Designing a minibinder against a DUF4375 domain-containing protein

The target is a DUF4375 domain-containing protein from Xanthomonadales.

Target sequence: MSESFYINLEQNLDEIDIMPAGKAMAKMMDRLDEITDEIGVTRLADFIANDGEDMSELVEQEGWDLGGFAATAGGAHWFDASDGLDTVRALAGYIESDPDSIKRAKALLEELKEFEKVLEIAQTNNVRFRLEADY

Starting binder sequence: SEREAELKRKLNIMKFFLLKYGDQLPPEEVEFIQRPINEFADELLRLTGRPEEVEEFRVFRWRPRR

In silico complex, binder last:
């Protein structure tokens, strides 16, 4: 029913009891991407793993002729935790300084803080991450 | 409903694909994807009758970043 993002780690870490969900982040990602472009950090959308595969499946189901997607959809599936931290921290700082600039600011800050905690653990353990969408 | 969930899934796949890859696609491919987004969002509105549940898809129009 409602879409969300999850952090997926390249290997499991016992320090993480419950993986946080990014429901507000998913709804506001277009605006968050605008903010990350303004600040000069990696977009949240850039961390999403392998959605080219989902799109290819959809193209086949619908019978669309979009032969270029496979070449476009290739990319790294795992990302350095430090890059994720730069983005999450920059977004949180931006929203804290101007919460009226985006809808759902309070929920976004809560989610970003939880994502930050996970990414800090991943960074300390030299574990890479990616964002996974649940539609 | 089953159709409602299917439409939301398709809409999210296309939306997030454009968010991630749109600046790497020629404009005609972006438009080719944007058109089904618009069509599925319209169908979702007709199916649910609840504009608040479809607003994020109906207002979504991917644009090149600057």
């Amino acid at each position: 029913m409602s879409e969300s993002f999850y952090i997926n780690l390249e290997q499991n870490l016992d320090e993480i009891d419950i993986m946080p969900a990014g429901k507000a982040m998913a709804k506001m990602m277009d605006r968050l991407d605008e903010i990350t472009d303004e600040i000069g950090v990696t977009r949240l959308a850039d961390f999403i793993a392998n959605d080219g595969e989902d799109m290819s499946e959809l193209v086949e189901q619908e019978g669309w002729d979009l032969g270029g997607f496979a070449a476009t959809a290739g990319g790294a599936h795992w990302f350095d935790a430090s890059d994720g931290l730069d983005t999450v921290r920059a977004l949180a700082g931006y929203i804290e300084s101007d919460p009226d600039s985006i809808k759902r600011a309070k929920a976004l800050l809560e989610e970003l803080k939880e994502f930050e905690k996970v990414l800090e653990i991943a960074q300390t353990n030299n574990v890479r991450f990616r964002l996974e969408a649940d539609y | 409903s089953e159709r409602e969930a299917e439409l939301k899934r398709k809409l999210n796949i296309m939306k997030f694909f454009l968010l991630k890859y749109g600046d790497q696609l020629p404009p005609e491919e972006v438009e080719f994807i944007q058109r089904p987004i618009n069509e599925f969002a319209d169908e979702l509105l007709r199916l649910t009758g609840r504009p608040e549940e479809v607003e994020e898809f109906r207002v979504f129009r991917w644009r090149p970043r600057r």

All structures and outcomes here are computed predictions, not measurements.

The first candidate makes three substitutions in the binder: Asn12→Ser, Tyr21→Asn and Arg61→Asn. In the first helix, Asn12 rests against target Glu3 and Tyr135, and Tyr21 hydrogen-bonds to the backbone of target Ala73; Arg61, in the tail, has no lasting contact. The combination is predicted to be strongly favorable to binding and becomes the running best. The binder shifts, Ser12 only grazes target Tyr135, and Asn21 hydrogen-bonds to target Asp51, which binder Phe16 and Phe17 now also touch. A short amide suits a carboxylate partner and may help reseat the helix, although no single substitution can be credited.

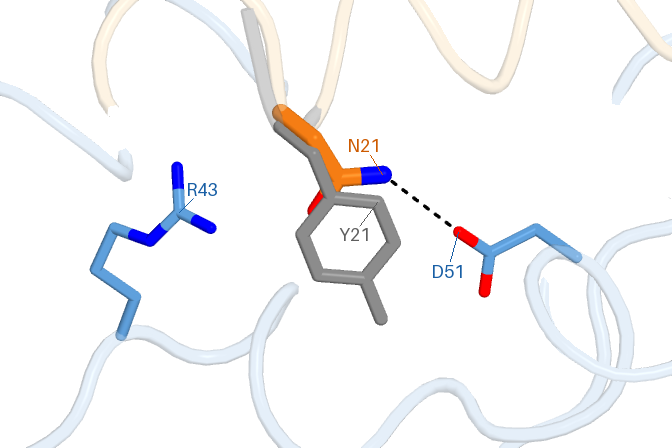
Tyr21→Asn near target Arg43 and Asp51, with the old binder laid onto the new pose, the old side chain gray, the new one orange and target residues blue. Each close-up shows one of several predicted models, with close polar atoms joined by dashes; some don't hold up in repeat predictions, and the text doesn't count them.

The next candidate combines Asn21→His, Leu25→Ala and Glu29→Asn. Asn21 bonds to target Asp51, Leu25 in the following loop has no settled partner, and Glu29 in the second helix touches target Phe69. The predicted hold on the target loosens greatly. His21 keeps the bond and reaches target Ala73, while Ala25 and Asn29 touch target Phe69. Binder Phe16, however, loses target Ala133 and Tyr135, perhaps because the bulkier histidine displaces the helix.

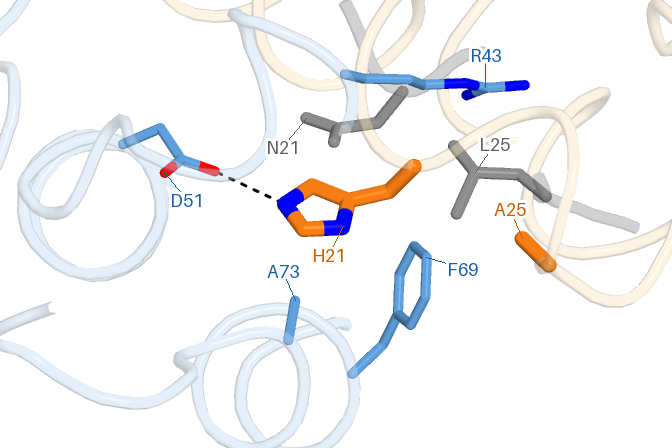
Asn21→His and Leu25→Ala, with target Arg43, Asp51, Phe69 and Ala73.

Phe16→Val alters a first-helix residue lying among target Phe5, Met29, Ile48, Asp51, Ala133 and Tyr135. This variant is modelled as a worse binder than the running best. Valine retains target Ile48, Ala133 and Tyr135 but misses the rest, so it is probably too small for this largely hydrophobic pocket.

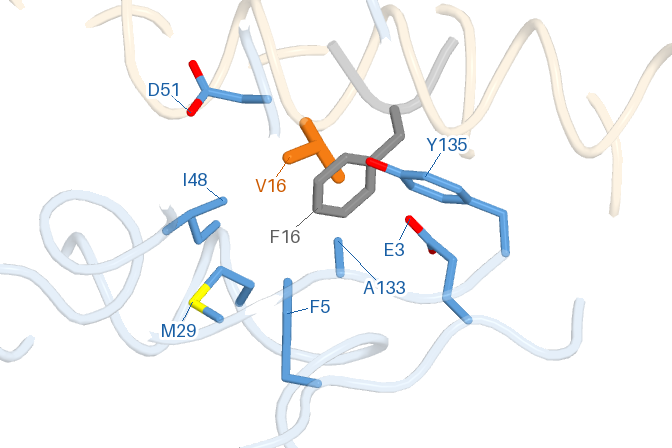
Phe16→Val among target Phe5, Met29, Ile48, Asp51, Ala133 and Tyr135.

Leu19→His replaces a first-helix side chain that leans on target Met29. The prediction is strongly unfavorable to binding. His19 keeps that contact and hydrogen-bonds to target Asp30 and Asp33, but binder Phe16 loses target Ala133 and Tyr135. The new polar bonds apparently fail to repay the disturbed packing.

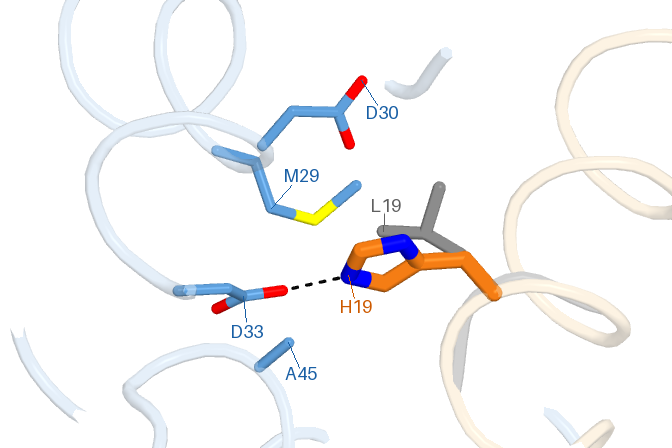
Leu19→His near target Met29, Asp30, Asp33 and Ala45, with the old binder laid onto the new pose.

Phe16→Arg, Phe17→His and Glu29→Asn come together. Phe16 fills its pocket, neighboring Phe17 touches target Asp51, Gly52, Met55 and Phe69, and Glu29 also meets target Phe69. The computed hold weakens sharply, and the binder cannot be placed reliably. Putting charged or polar groups against hydrophobic surfaces is a plausible cause.

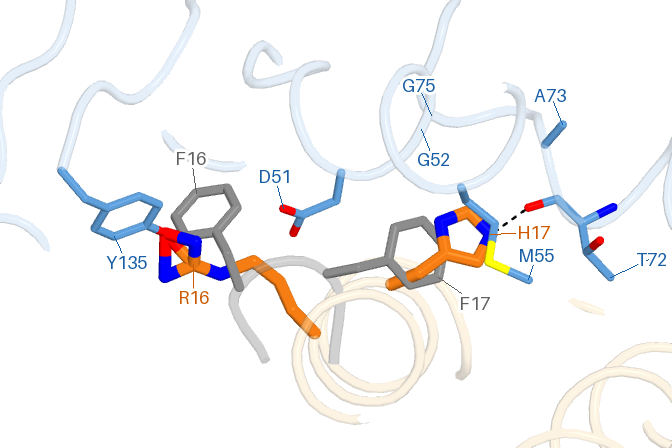
Phe16→Arg and Phe17→His, with target Asp51, Gly52, Met55 and Tyr135.

Leu25→Arg changes the loop leucine that has no regular target contact. The variant is predicted to bind better than the running best and replaces it. Arg25 lies against target Thr72 and hydrogen-bonds to both its side chain and its backbone. Arginine's length and polar tip probably explain the gain, which comes even though binder Lys20 loses backbone hydrogen bonds with target Arg43 and Ala45.

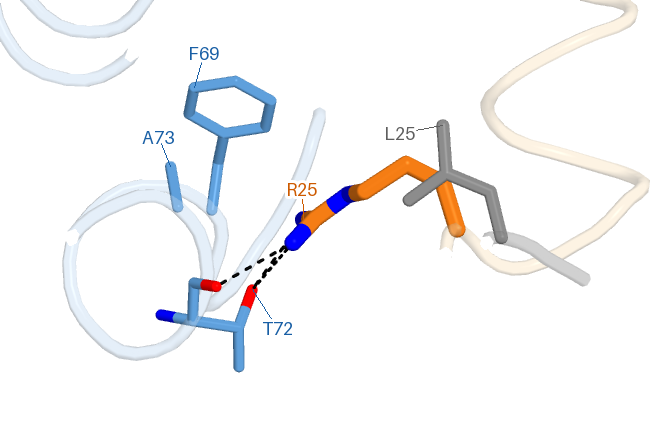
Leu25→Arg beside target Phe69, Thr72 and Ala73.

Another candidate carries Lys8→Arg, Met14→Ala and Gln24→Arg. In the first helix, Lys8 has no lasting contact and Met14 nestles against target Met55, Leu58 and Trp64; loop residue Gln24 brushes target Arg43 and Asp46. In the model, the set appears unfavorable to binding. Arg24 forms a salt bridge with target Asp46, but Ala14 falls short of target Leu58, and binder Arg25 loses its bond to the backbone of target Thr72. Thinner hydrophobic packing may outweigh the new charge pair.

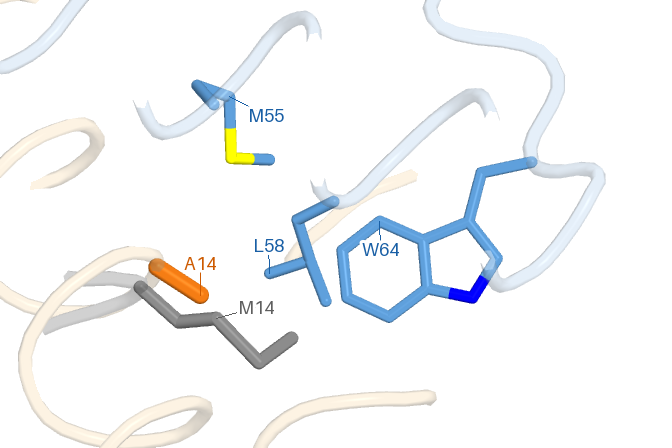
Met14→Ala with target Met55, Leu58 and Trp64.

Met14→Ala and Gln24→Arg are next joined by Arg58→Ser, at a third-helix position with no stable partner. The predicted hold loosens greatly. Ala14 merely grazes target Met55, Ser58 grazes target Asp30, and Arg24 finds no steady contact. Losing methionine's packing without gaining a salt bridge may explain the larger drop.

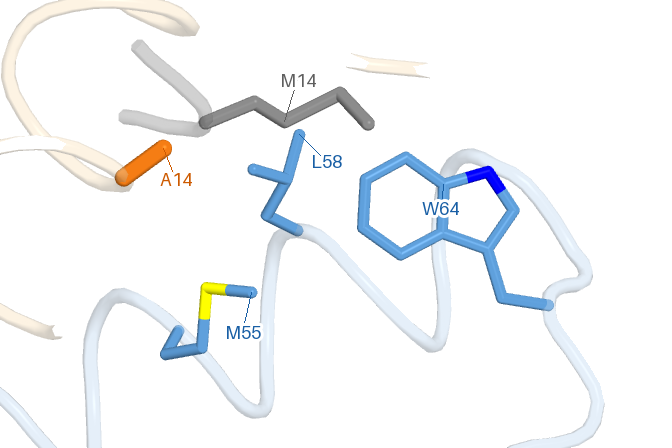
Met14→Ala beside target Met55, Leu58 and Trp64.

The same pair, Met14→Ala and Gln24→Arg, then accompanies Asn61→Arg at a tail position free of the target. This variant is computed to be a worse binder than the running best. Arg24 pairs with target Asp46 and Arg61 stays free, while Ala14 misses target Leu58 and binder Arg25 loses its hydrogen bonds to target Thr72. The missing methionine remains a suspect, though it has not been removed alone.

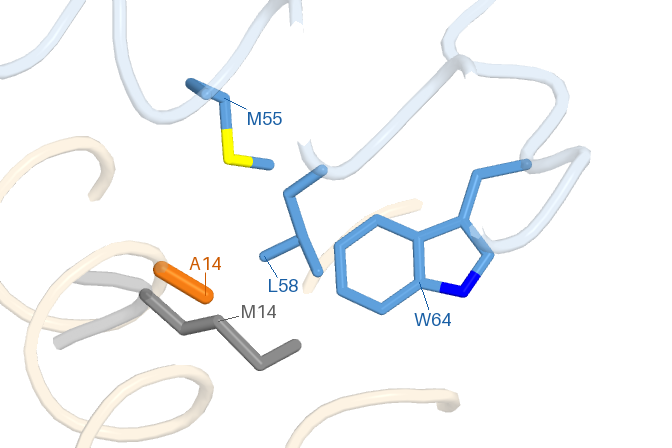
Met14→Ala near target Met55, Leu58 and Trp64.

Lys15→Ile, Phe16→Val and Phe17→Trp alter consecutive residues. Lys15 skims target Met1, Phe16 occupies its pocket, and Phe17 touches target Gly52, Met55 and Phe69. Together the substitutions are predicted to be highly unfavorable to binding, and no dependable arrangement emerges. Valine was already costly alone, and tryptophan may be too bulky for the adjoining site.

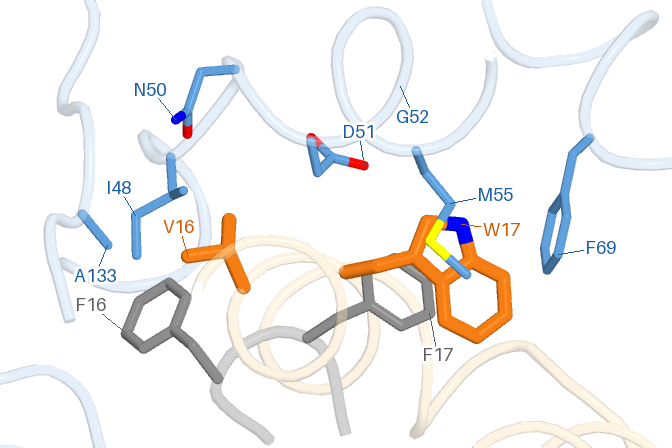
Phe16→Val and Phe17→Trp, with target Ile48, Asp51, Met55, Phe69 and Ala133.

Ser12→Ile, Ile13→Ala and Arg65→Met follow. Ser12 touches target Tyr135, Ile13 lies across target Asp54, Met55 and Tyr135, and tail residue Arg65 forms salt bridges with target Asp30 and Asp33. The modelled hold becomes much looser, leaving the binder's position uncertain. Crowding at position 12, lost packing at 13 and lost charge at 65 could each contribute.

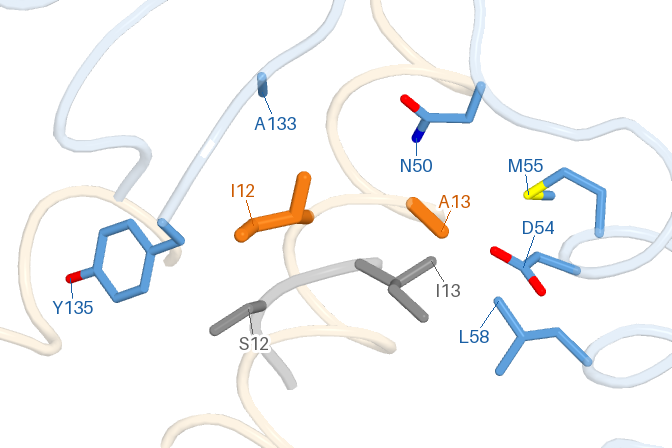
Ile13→Ala and Ser12→Ile, with target Asp54, Met55, Leu58 and Tyr135.

Phe16→Tyr, Phe17→Asp and Phe57→Val change both first-helix phenylalanines and a third-helix residue touching target Met1. The variant is expected to bind far worse than the running best. Its contacts cannot be assigned with confidence, but aspartate seems a poor match for a hydrophobic site close to the target's acidic Asp51.

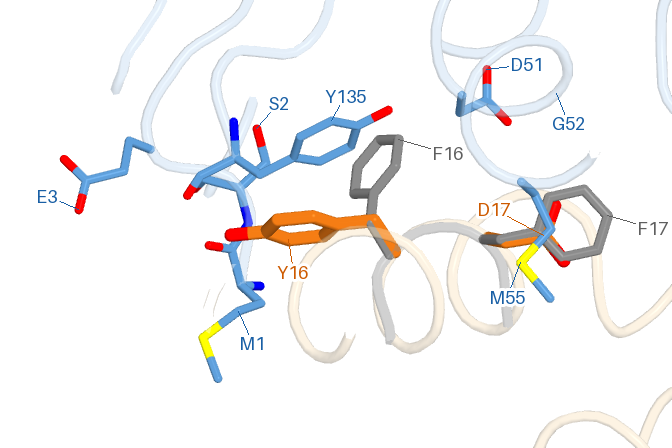
Phe16→Tyr and Phe17→Asp near target Ser2, Asp51, Gly52, Met55 and Tyr135, with the variant laid onto the earlier pose.

The next candidate has Ser12→Phe, Asp23→Tyr and Pro36→Tyr. Ser12 meets target Tyr135, loop residue Asp23 brushes target Arg43, and Pro36 in the second helix rests on target Trp64. These substitutions are computed to be strongly unfavorable to binding. Each ring keeps its predecessor's partner, so the contacts do little to explain the drop, although binder Lys20 no longer lies against target Ile48.

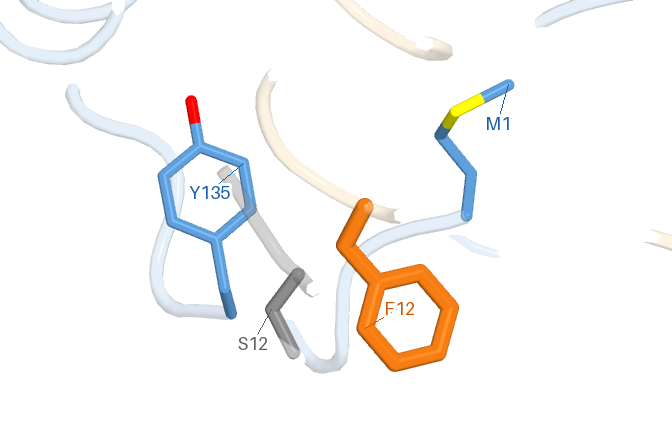
Ser12→Phe with target Met1 and Tyr135.

Arg9→Lys, Asn21→His and Pro36→Lys are tried together. Arg9 in the first helix skims target Glu57, Asn21 bonds to target Asp51, and Pro36 touches target Trp64. The predicted hold slackens greatly. His21 and Lys36 keep those partners and Lys9 grazes target Tyr135, but binder Phe16, Phe17 and Lys20 each lose some packing. Histidine may again unsettle the helix, though its effect is not isolated.

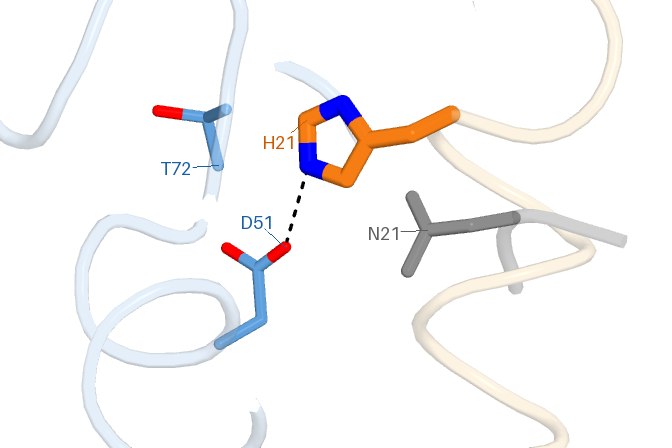
Asn21→His with target Asp51 and Thr72.

Gln24→Arg, Pro36→Ala and Asn61→Arg form another candidate. Gln24 lightly touches target Arg43 and Asp46, Pro36 meets target Trp64, and Asn61 is unengaged. The variant is predicted to be a better binder and becomes the running best. Arg24 forms a salt bridge with target Asp46 despite lying against the like-charged target Arg43, Ala36 keeps target Trp64, and Arg61 grazes target Asp30. Binder Arg9 also pairs with target Asp54, so better charge matching may underlie the gain. The same two arginines fared worse alongside Met14→Ala, which suggests that Met14 matters, that Ala36 helps, or both.

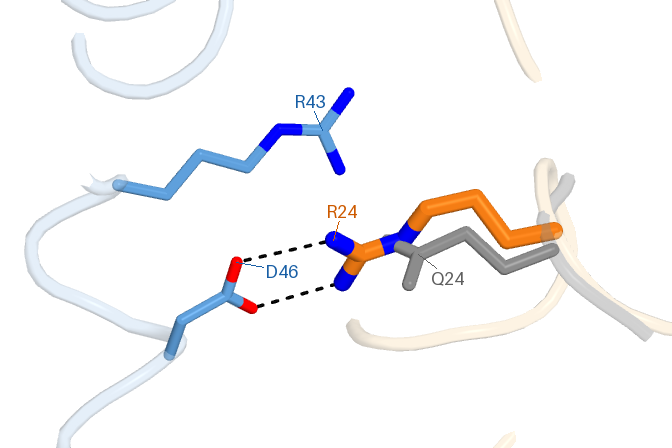
Gln24→Arg with target Arg43 and Asp46.

Val30→Ala, Glu52→Asp and Glu53→Asp shorten residues in the second and third helices that have no persistent target contact. The set appears inconsequential for predicted binding and is not carried forward. The replacements likewise stay out of the interface.

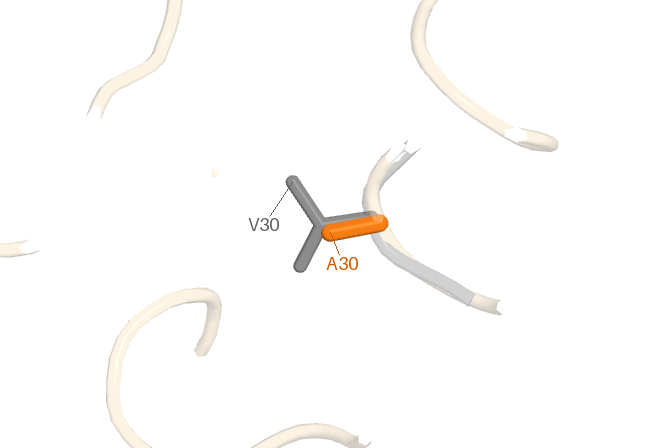
Val30→Ala, with no target residue close enough to draw.

Thr48→Ser in the second helix comes with Arg63→Lys and Arg66→Gln in the tail, all at positions without regular partners. The computed hold loosens sharply. The new residues also lack partners, but salt bridges vanish between binder Arg9 and target Asp54 and between binder Asp23 and target Arg43. Any effect is presumably indirect.

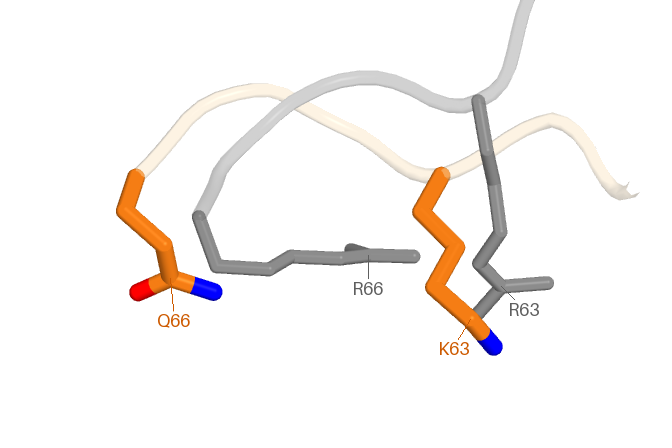
Arg63→Lys and Arg66→Gln, with no target residue close enough to draw.

Glu53→Asp is then made alone, at a position with no lasting target contact. The variant is modelled as a far worse binder than the running best. Asp53 remains unengaged, yet binder Arg9 loses target Asp54 and binder Phe16 loses target Ser2 and Ala133. The contacts do not explain why the same substitution was tolerated in combination, so the result deserves caution.

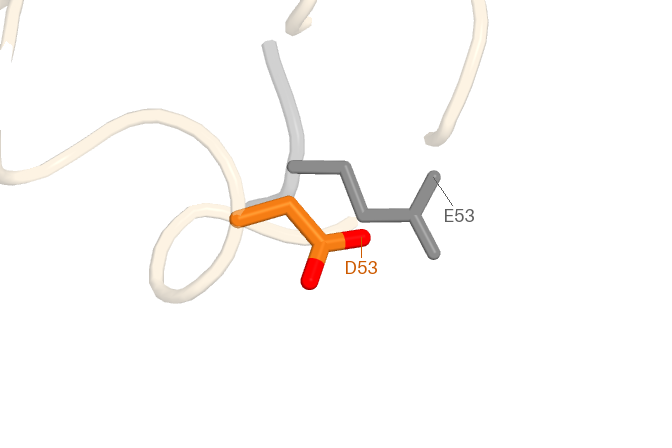
Glu53→Asp, with no target residue close enough to draw.

Arg66→Gln alone changes the binder's terminal residue, which has no settled partner. It is predicted to be strongly unfavorable to binding. Gln66 gains no contact, and the bridge from binder Arg9 to target Asp54 disappears. Reduced positive charge might weaken attraction to this acidic target, but no direct contact accounts for the result.

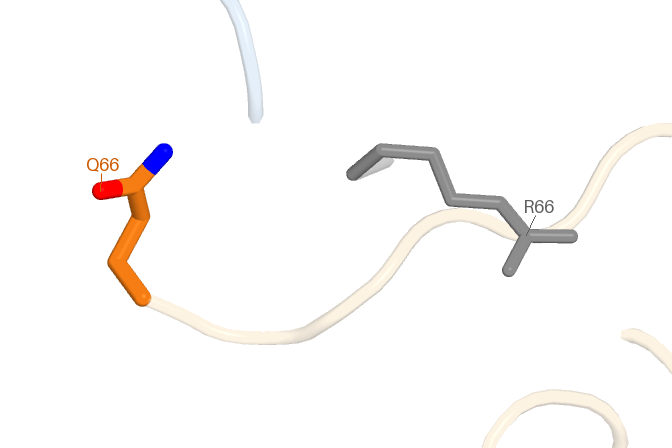
Arg66→Gln, with the old binder laid onto the new pose and no target residue close enough to draw.

The best design overall carries Asn12→Ser, Tyr21→Asn, Gln24→Arg, Leu25→Arg and Pro36→Ala, with position 61 restored to arginine. Its interface is modelled with confidence, and it is predicted to bind far better than the starting design.

Final binder sequence: SEREAELKRKLSIMKFFLLKNGDRRPPEEVEFIQRAINEFADELLRLTGRPEEVEEFRVFRWRPRR

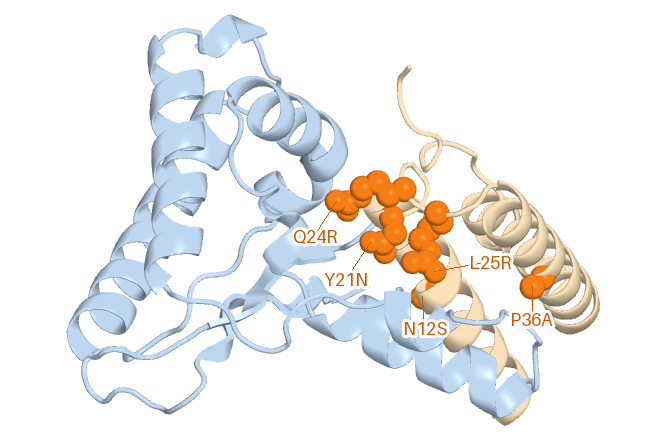
The final complex, with the target pale blue, the binder pale orange and side chains that differ from the start as orange spheres.

Against this target, the predictions favor a hydrophobic face on the binder's first helix. Phe16 fills the pocket around target Met29, Ile48, Ala133 and Tyr135, Phe17 covers target Met55 and Phe69, and Ile13 and Met14 extend the packing across target Met55, Leu58 and Trp64. From the second helix, Phe32, Ala36 and Phe40 also meet target Trp64. Small side chains at binder positions 12 and 36 accompany the best results, although neither position was tested alone.

Around that core, the predictions favor hydrogen-bond donors and positive charges: Lys20 and Asn21 for target Asp51, Arg25 for target Thr72, and Arg9, Lys10, Arg24 and Arg65 for target Asp54, Glu62, Asp46 and Asp30, respectively. Of the retained substitutions, only Leu25→Arg shows its benefit in isolation. The predictions disfavor candidates that shrink the core side chains or make them polar, put histidine at 19 or 21, or add bulk at 12 or 36. They also caution against treating binder Glu53 and Arg66 as freely replaceable merely because they lie outside the interface.